# Mutations of a minibinder against an Okeania Gfo/Idh/MocA family oxidoreductase

The binder covers a largely hydrophobic surface of strands and flanking helices, bordered by loops bearing lysine and aspartate, on a Gfo/Idh/MocA family oxidoreductase from unclassified Okeania. The 94-residue minibinder lays its fourth helix across this surface, and its C-terminal tail pairs with a target strand.

Target sequence, possibly a single domain of the enzyme: MTDTLRFGIVGTGWIARVIAQGLVDAKNCALVGVASRSISRAQEFGQQFGDVKGFDSWQDLIAWSGVDAIYIATPTALKEEIAVVAAQQKKHVLVDKPFY

Starting binder: SLEEFRKEFESLLAQLKVAVEGDSKESKEKVVKLYEKLIDLIKRNPKETYKYVNGMSEKDYVPFTLLMIRVMRVLVSVLGKKSPPYVFRLLPPQ

In silico complex, binder last:
Amino acid sequence: MTDTLRFGIVGTGWIARVIAQGLVDAKNCALVGVASRSISRAQEFGQQFGDVKGFDSWQDLIAWSGVDAIYIATPTALKEEIAVVAAQQKKHVLVDKPFY
Amino acid sequence: SLEEFRKEFESLLAQLKVAVEGDSKESKEKVVKLYEKLIDLIKRNPKETYKYVNGMSEKDYVPFTLLMIRVMRVLVSVLGKKSPPYVFRLLPPQ
Repeated sequence: MTDTLRFGIVGTGWIARVIAQGLVDAKNCALVGVASRSISRAQEFGQQFGDVKGFDSWQDLIAWSGVDAIYIATPTALKEEIAVVAAQQKKHVLVDKPFY
Repeated sequence: SLEEFRKEFESLLAQLKVAVEGDSKESKEKVVKLYEKLIDLIKRNPKETYKYVNGMSEKDYVPFTLLMIRVMRVLVSVLGKKSPPYVFRLLPPQ
């Protein structure tokens, strides 16, 4: 069925964890990948939410054919760059708000 | 004014919350129209949007974000996964 929107998350912080749980609970959405600069952190994070692939670079997550949409939960400085690259690769993007 | 912005923004969110629950063609079309109004409101009011969204507590921001995810799913279901990507950014680049 083609209605399931497959999400990847960039970042493994508190808000990323909350959004990941929401995606798992949501109808017709799935969490399929997570990216962190640490592959072990990405894998640990993903294991909490089921069959979620860990990536050690956000670029590899975005390029992956298994993902349709990206939630960007990185520090503010990276949000624009990641959003532009994701959109250029035809991925839907949801950008987390900056926190201060 | 920020108060007028808040009232309109919250009204659109409340209507979206109801519309995303429907499975009908009419409900999906309503989601599309409401989303377009929301985007237009944001584009016309960038400073107010920044203040409002940046000022949300975590208790408000999480349900709001999950609503936007559901809205995105509906938009994609209407136009297909290969439509032009939706880039939802509440806050303009500084």

All structures and outcomes are computed rather than measured, with each effect taken from a comparison of predicted interfaces. Each variant is made from, and compared with, the current lead, meaning the best design so far.

## 1. Arginine 70 to glutamate

Binder Arg70, in helix 4, has no lasting contact with the target. With glutamate, predicted affinity is higher, and the variant becomes the current lead. Glu70 grazes target Ala26 and Lys27, and binder Leu66 gains contact with target Ile19. A negative charge near that lysine probably suits the site better than a positive one.

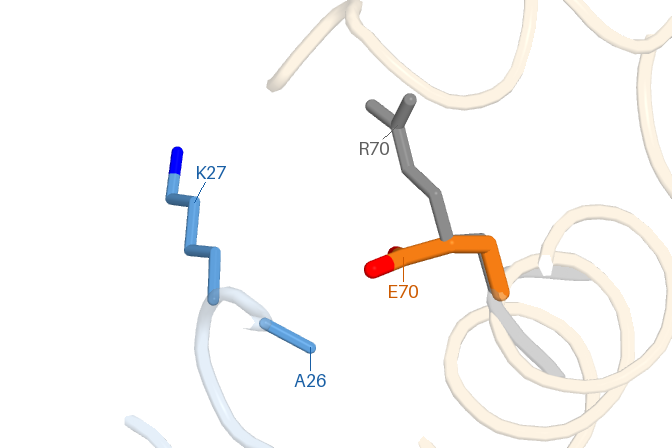
Arginine 70 (gray) to glutamate (orange), with target Ala26 and Lys27 (blue). Throughout, dashed lines are the polar contacts of just the one model drawn; only those that persist from model to model count as bonds in the text.

## 2. Proline 92 to valine

Pro92 lies in the binder's tail and makes no consistent target contact. The valine variant comes out behind in the prediction. Val92 reaches target Tyr100, but binder Val53 loses its hydrogen bond to target Lys97, and binder Arg89 its salt bridge to target Glu80. Proline may help by restricting the tail's shape.

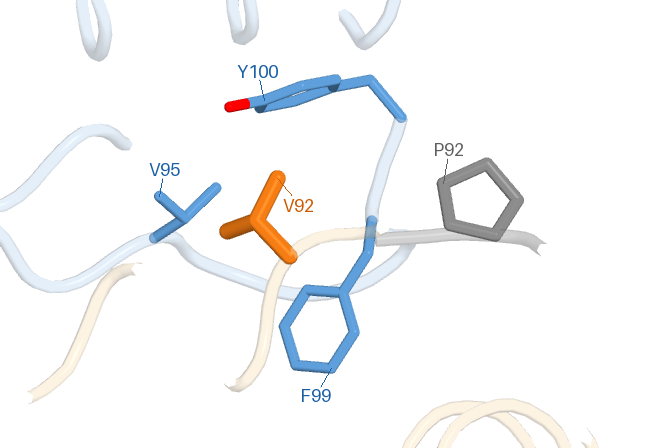
Proline 92 to valine, with the old binder superimposed on the new pose, near target Val95, Phe99 and Tyr100.

## 3. Arginine 73 to serine

Binder Arg73, in helix 4, hydrogen-bonds to the backbone of target Lys27 and rests against Asn28 and Cys29. Serine leaves predicted affinity about the same and is not kept. Ser73 touches target Leu5 and Asn28, while binder Val53 loses its contacts with target Lys97. The long, charged side chain appears dispensable.

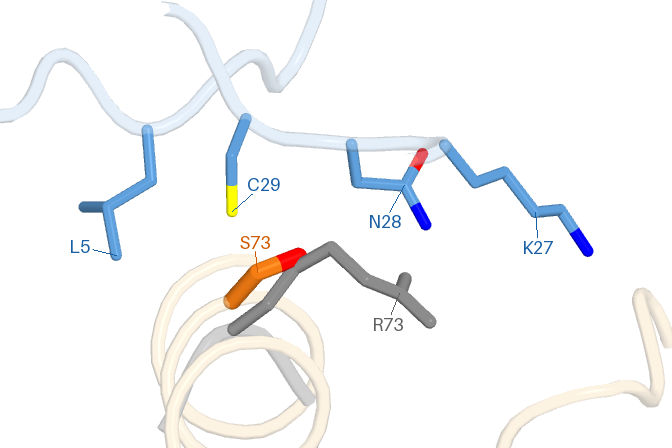
Arginine 73 to serine, with target Leu5, Lys27, Asn28 and Cys29.

## 4. Valine 76 to isoleucine

Binder Val76, late in helix 4, sits against target Leu5 and His92. The isoleucine variant is expected to be a weaker binder. Ile76 meets the same partners, but binder Met72 loses contact with target Phe7, suggesting that the extra bulk disturbs neighboring packing.

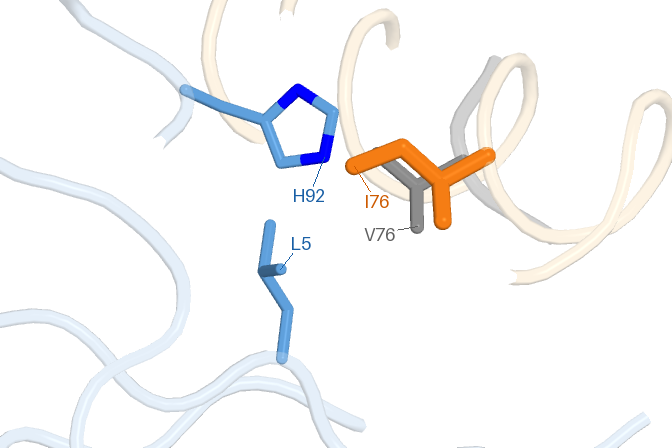
Valine 76 to isoleucine, with target Leu5 and His92.

## 5. Isoleucine 69 to alanine

Binder Ile69, midway along helix 4, contacts target Phe7, Leu23 and Leu94. Alanine comes out ahead in the prediction and joins Glu70 in the current lead. Of those partners it retains only Phe7, while binder Arg73 gains target Leu5 and binder Lys81 leaves target Thr4 and Asp68. The smaller side chain may let the helix settle more comfortably.

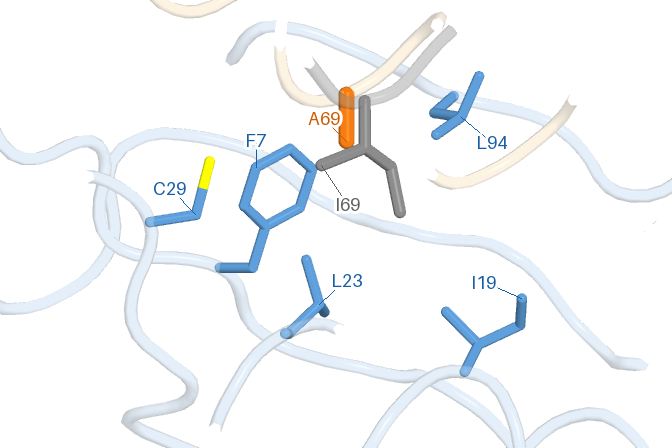
Isoleucine 69 to alanine, with target Phe7, Ile19, Leu23, Cys29 and Leu94.

## 6. Serine 77 to threonine

Binder Ser77, in helix 4, has no regular partner on the target. Threonine comes out level in the prediction, so serine stays. Thr77 only brushes target Asp3, probably too lightly to matter.

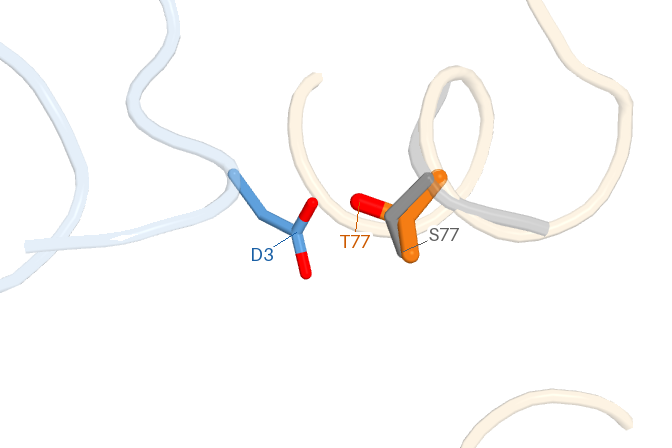
Serine 77 to threonine, with target Asp3.

## 7. Methionine 72 to glutamine

Binder Met72 extends from helix 4 onto target strand residues Leu5, Phe7, His92 and Val93. With glutamine, predicted affinity is much lower. The modelled complex is too uncertain to assign new contacts. A plausible cause is the cost of burying a polar amide on a mostly hydrophobic patch.

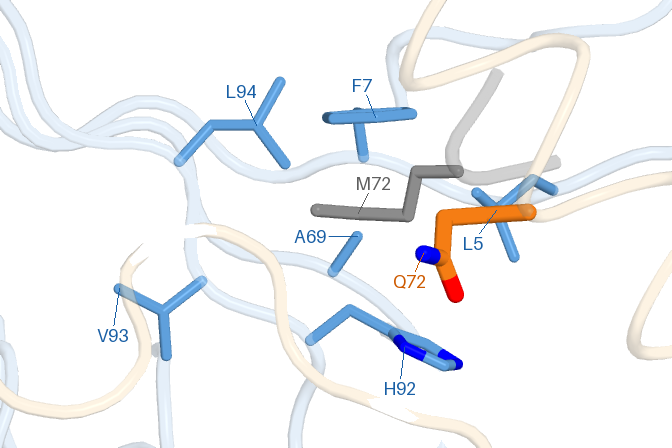
Methionine 72 to glutamine, with target Leu5, Phe7, Ala69, His92, Val93 and Leu94.

## 8. Proline 85 to alanine

Pro85, in the binder's tail, nestles against target Ala87, Lys90 and His92. Alanine is expected to hurt greatly. Ala85 merely skims His92, and farther away binder Val53 exchanges target Lys97 for Phe99. The proline ring may both supply packing and set the tail's course.

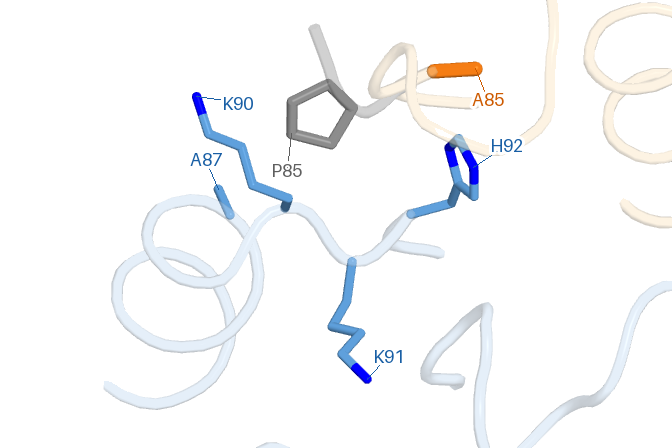
Proline 85 to alanine, with target Ala87, Lys90, Lys91 and His92.

## 9. Glutamate 58 to histidine

Binder Glu58, early in helix 4, lies against target Trp14 and hydrogen-bonds to it. Predicted affinity is essentially unchanged with histidine, which is not adopted. His58 keeps the packing without the hydrogen bond, suggesting that the bond adds little.

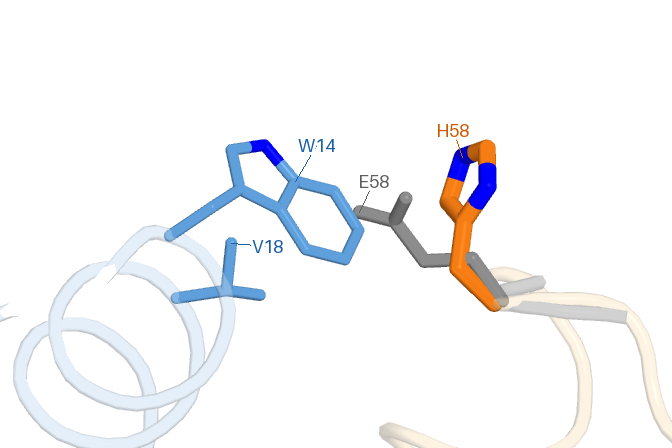
Glutamate 58 to histidine, with target Trp14 and Val18.

## 10. Tyrosine 86 to valine

Tyr86, in the binder's tail, leans on target His92, and its backbone hydrogen-bonds to His92 and Val93. The valine variant is expected to be a stronger binder and becomes the current lead. Val86 keeps the backbone bonds but gives up the packing. Because β-branched residues favor extended backbones, valine may stabilize the strand pairing.

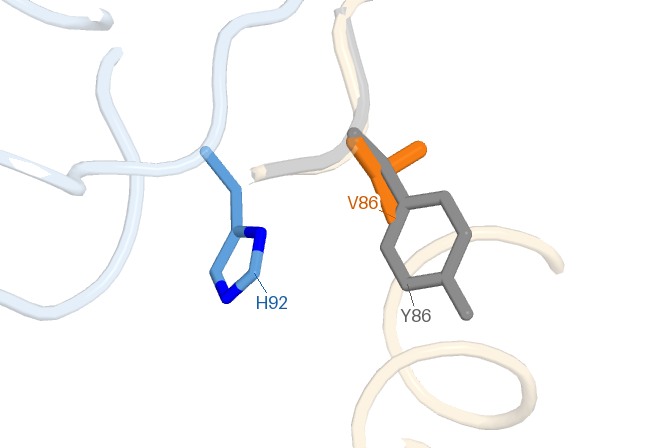
Tyrosine 86 to valine, with target His92.

## 11. Proline 85 to valine

Binder Pro85, now next to Val86, still contacts target Ala87, Lys90 and His92. Valine here comes out far behind in the prediction. Val85 touches His92 and forms the backbone bonds to target His92 and Val93 previously made by binder residue 86, while binder Pro84 meets target Lys90. The tail seems to slip by one residue.

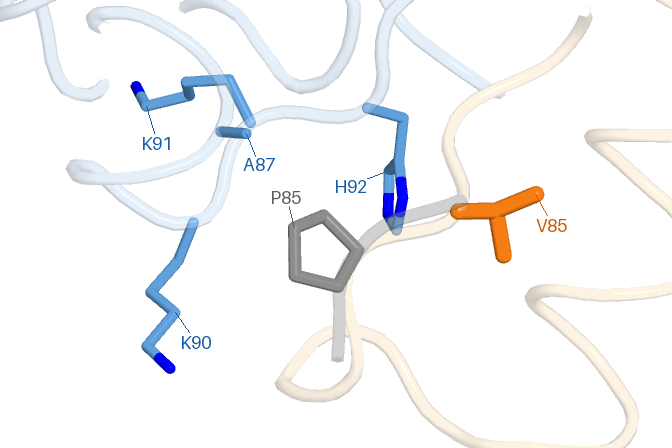
Proline 85 to valine, with target Ala87, Lys90, Lys91 and His92.

## 12. Valine 86 to isoleucine

Binder Val86 holds target His92 and Val93 through its backbone. Isoleucine is expected to make little difference, and valine stays. Ile86 preserves those bonds and adds packing against His92, which binder Pro85 in turn loses. The tie fits the idea that β-branching is what helps here.

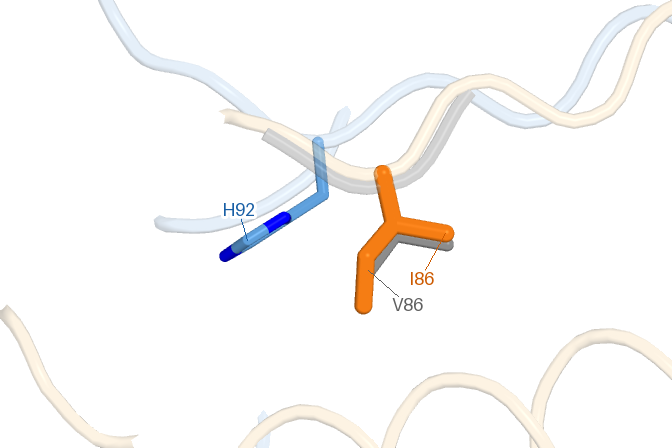
Valine 86 to isoleucine, with target His92.

## 13. Glutamate 58 to isoleucine

In the current lead, binder Glu58 rests on target Trp14. The isoleucine variant has similar predicted affinity and is set aside. Ile58 also contacts Trp14, although binder Met56 loses its backbone hydrogen bond to target Lys97. Position 58 appears to accept quite different chemistries.

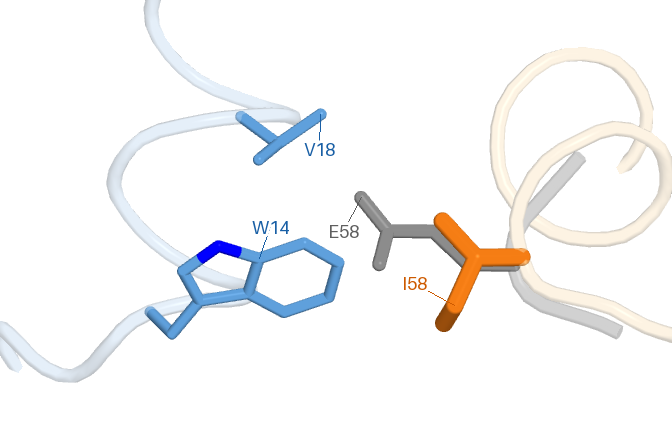
Glutamate 58 to isoleucine, with target Trp14 and Val18.

## 14. Proline 85 to histidine

Binder Pro85 meets target Ala87, Lys90 and His92 just before the paired stretch of the tail. Predicted affinity is far lower with histidine. His85 retains only His92, and in the binder's helix 3, Tyr50 and Val53 move from target Tyr100 and Lys97 to Phe99. An aromatic ring apparently cannot replace proline's shape and backbone constraint.

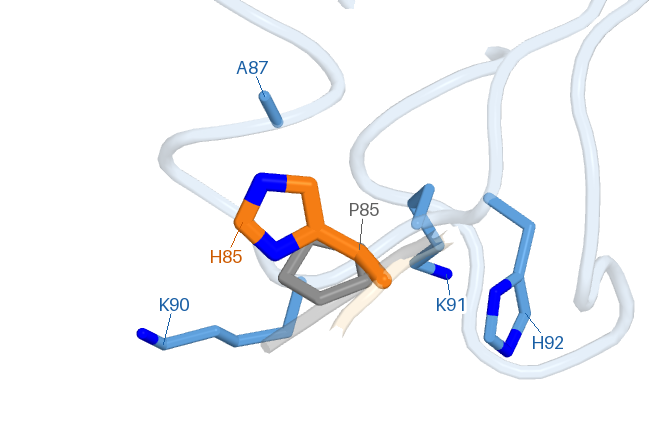
Proline 85 to histidine, with target Ala87, Lys90, Lys91 and His92.

## 15. Tyrosine 61 to leucine

Binder Tyr61, in helix 4, contacts target Ile15 and Lys97 and hydrogen-bonds to Asp96 and the Lys97 backbone. Leucine is expected to hurt. Leu61 touches target Asp96, Lys97 and Phe99, but its side chain cannot hydrogen-bond. That loss is a likely cause, and a new bond from binder Thr65 to Asp96 does not appear to compensate.

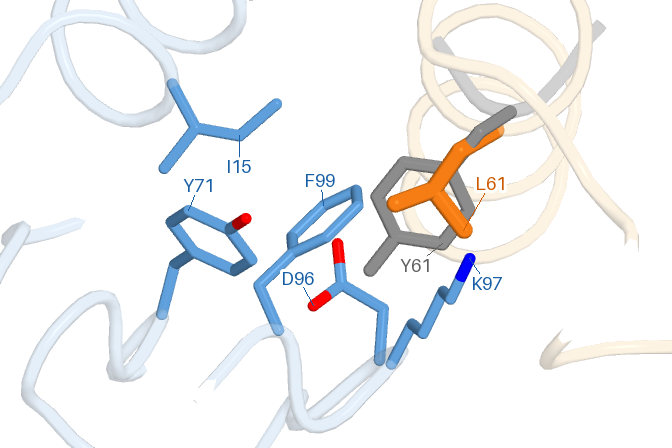
Tyrosine 61 to leucine, with target Ile15, Tyr71, Asp96, Lys97 and Phe99.

## 16. Proline 85 to leucine

This mutation puts a larger aliphatic side chain where binder Pro85 touches target Ala87, Lys90 and His92. The variant is expected to be a much weaker binder. Like valine, Leu85 lies against His92 and makes backbone bonds to target His92 and Val93, and binder Val53 again leaves target Lys97. Hydrophobicity alone seems insufficient to keep the tail in place.

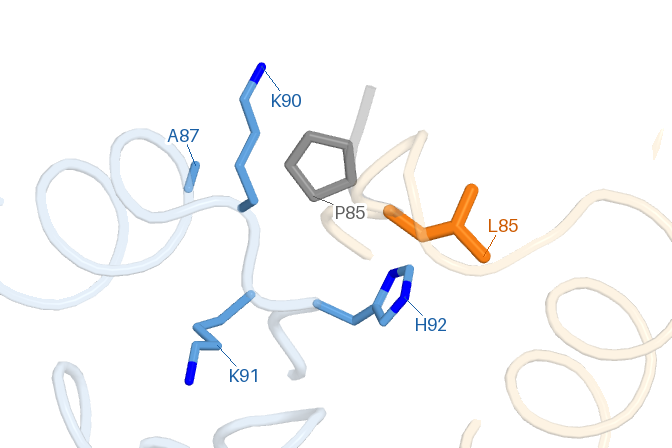
Proline 85 to leucine, with target Ala87, Lys90, Lys91 and His92.

## 17. Valine 87 to leucine

Binder Val87, in the paired stretch of the tail, contacts target Val93. Leucine comes out behind in the prediction. Leu87 has the same partner, so the contacts do not explain the result, though leucine's weaker preference for extended backbones may contribute.

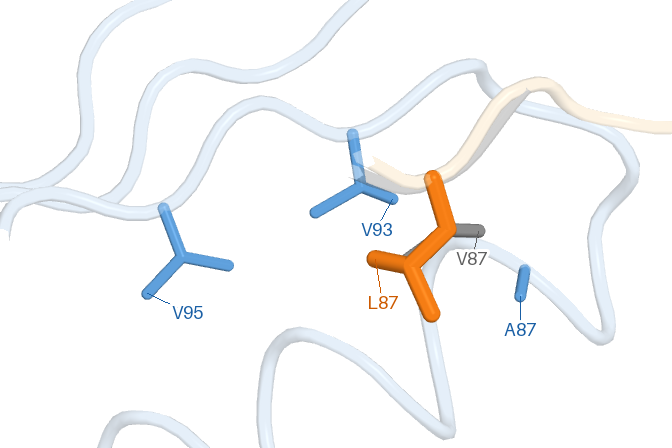
Valine 87 to leucine, with target Ala87, Val93 and Val95.

## The final design

The best design combines arginine 70 to glutamate, isoleucine 69 to alanine and tyrosine 86 to valine. Its predicted affinity is far higher than that of the starting binder, and its interface is modelled with confidence.

Final binder: SLEEFRKEFESLLAQLKVAVEGDSKESKEKVVKLYEKLIDLIKRNPKETYKYVNGMSEKDYVPFTLLMAEVMRVLVSVLGKKSPPVVFRLLPPQ

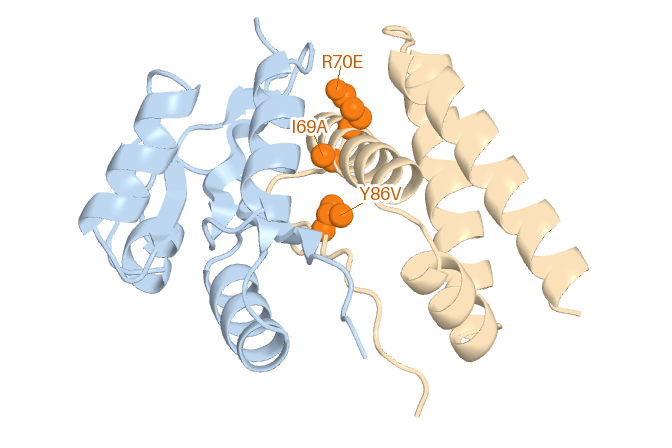
The final complex, with the target pale blue, the binder pale orange and the mutated side chains Ala69, Glu70 and Val86 as orange spheres.

## What this target wants from a binder

The predictions favor a helix with a closely fitted hydrophobic face. Binder Met72 covers the target strands around Leu5, Phe7 and His92, flanked by a small alanine at 69 and a valine at 76. Toward the helix's start, they favor tyrosine at 61, which combines packing with hydrogen bonds to target Asp96 and Lys97. Glutamate is preferred to arginine at binder position 70, near target Lys27, while binder positions 58, 73 and 77 tolerate the replacements tried.

They also favor an extended tail whose residues 86 and 88 pair through the backbone with the target strand from His92 to Val95. This tail does best with proline at 85 and 92, valine or isoleucine at 86, and valine at 87. The predictions weigh most heavily against replacing binder Pro85 or putting polar glutamine at 72, and they also disfavor isoleucine at 69 or 76, leucine at 61 or 87, and valine at 92.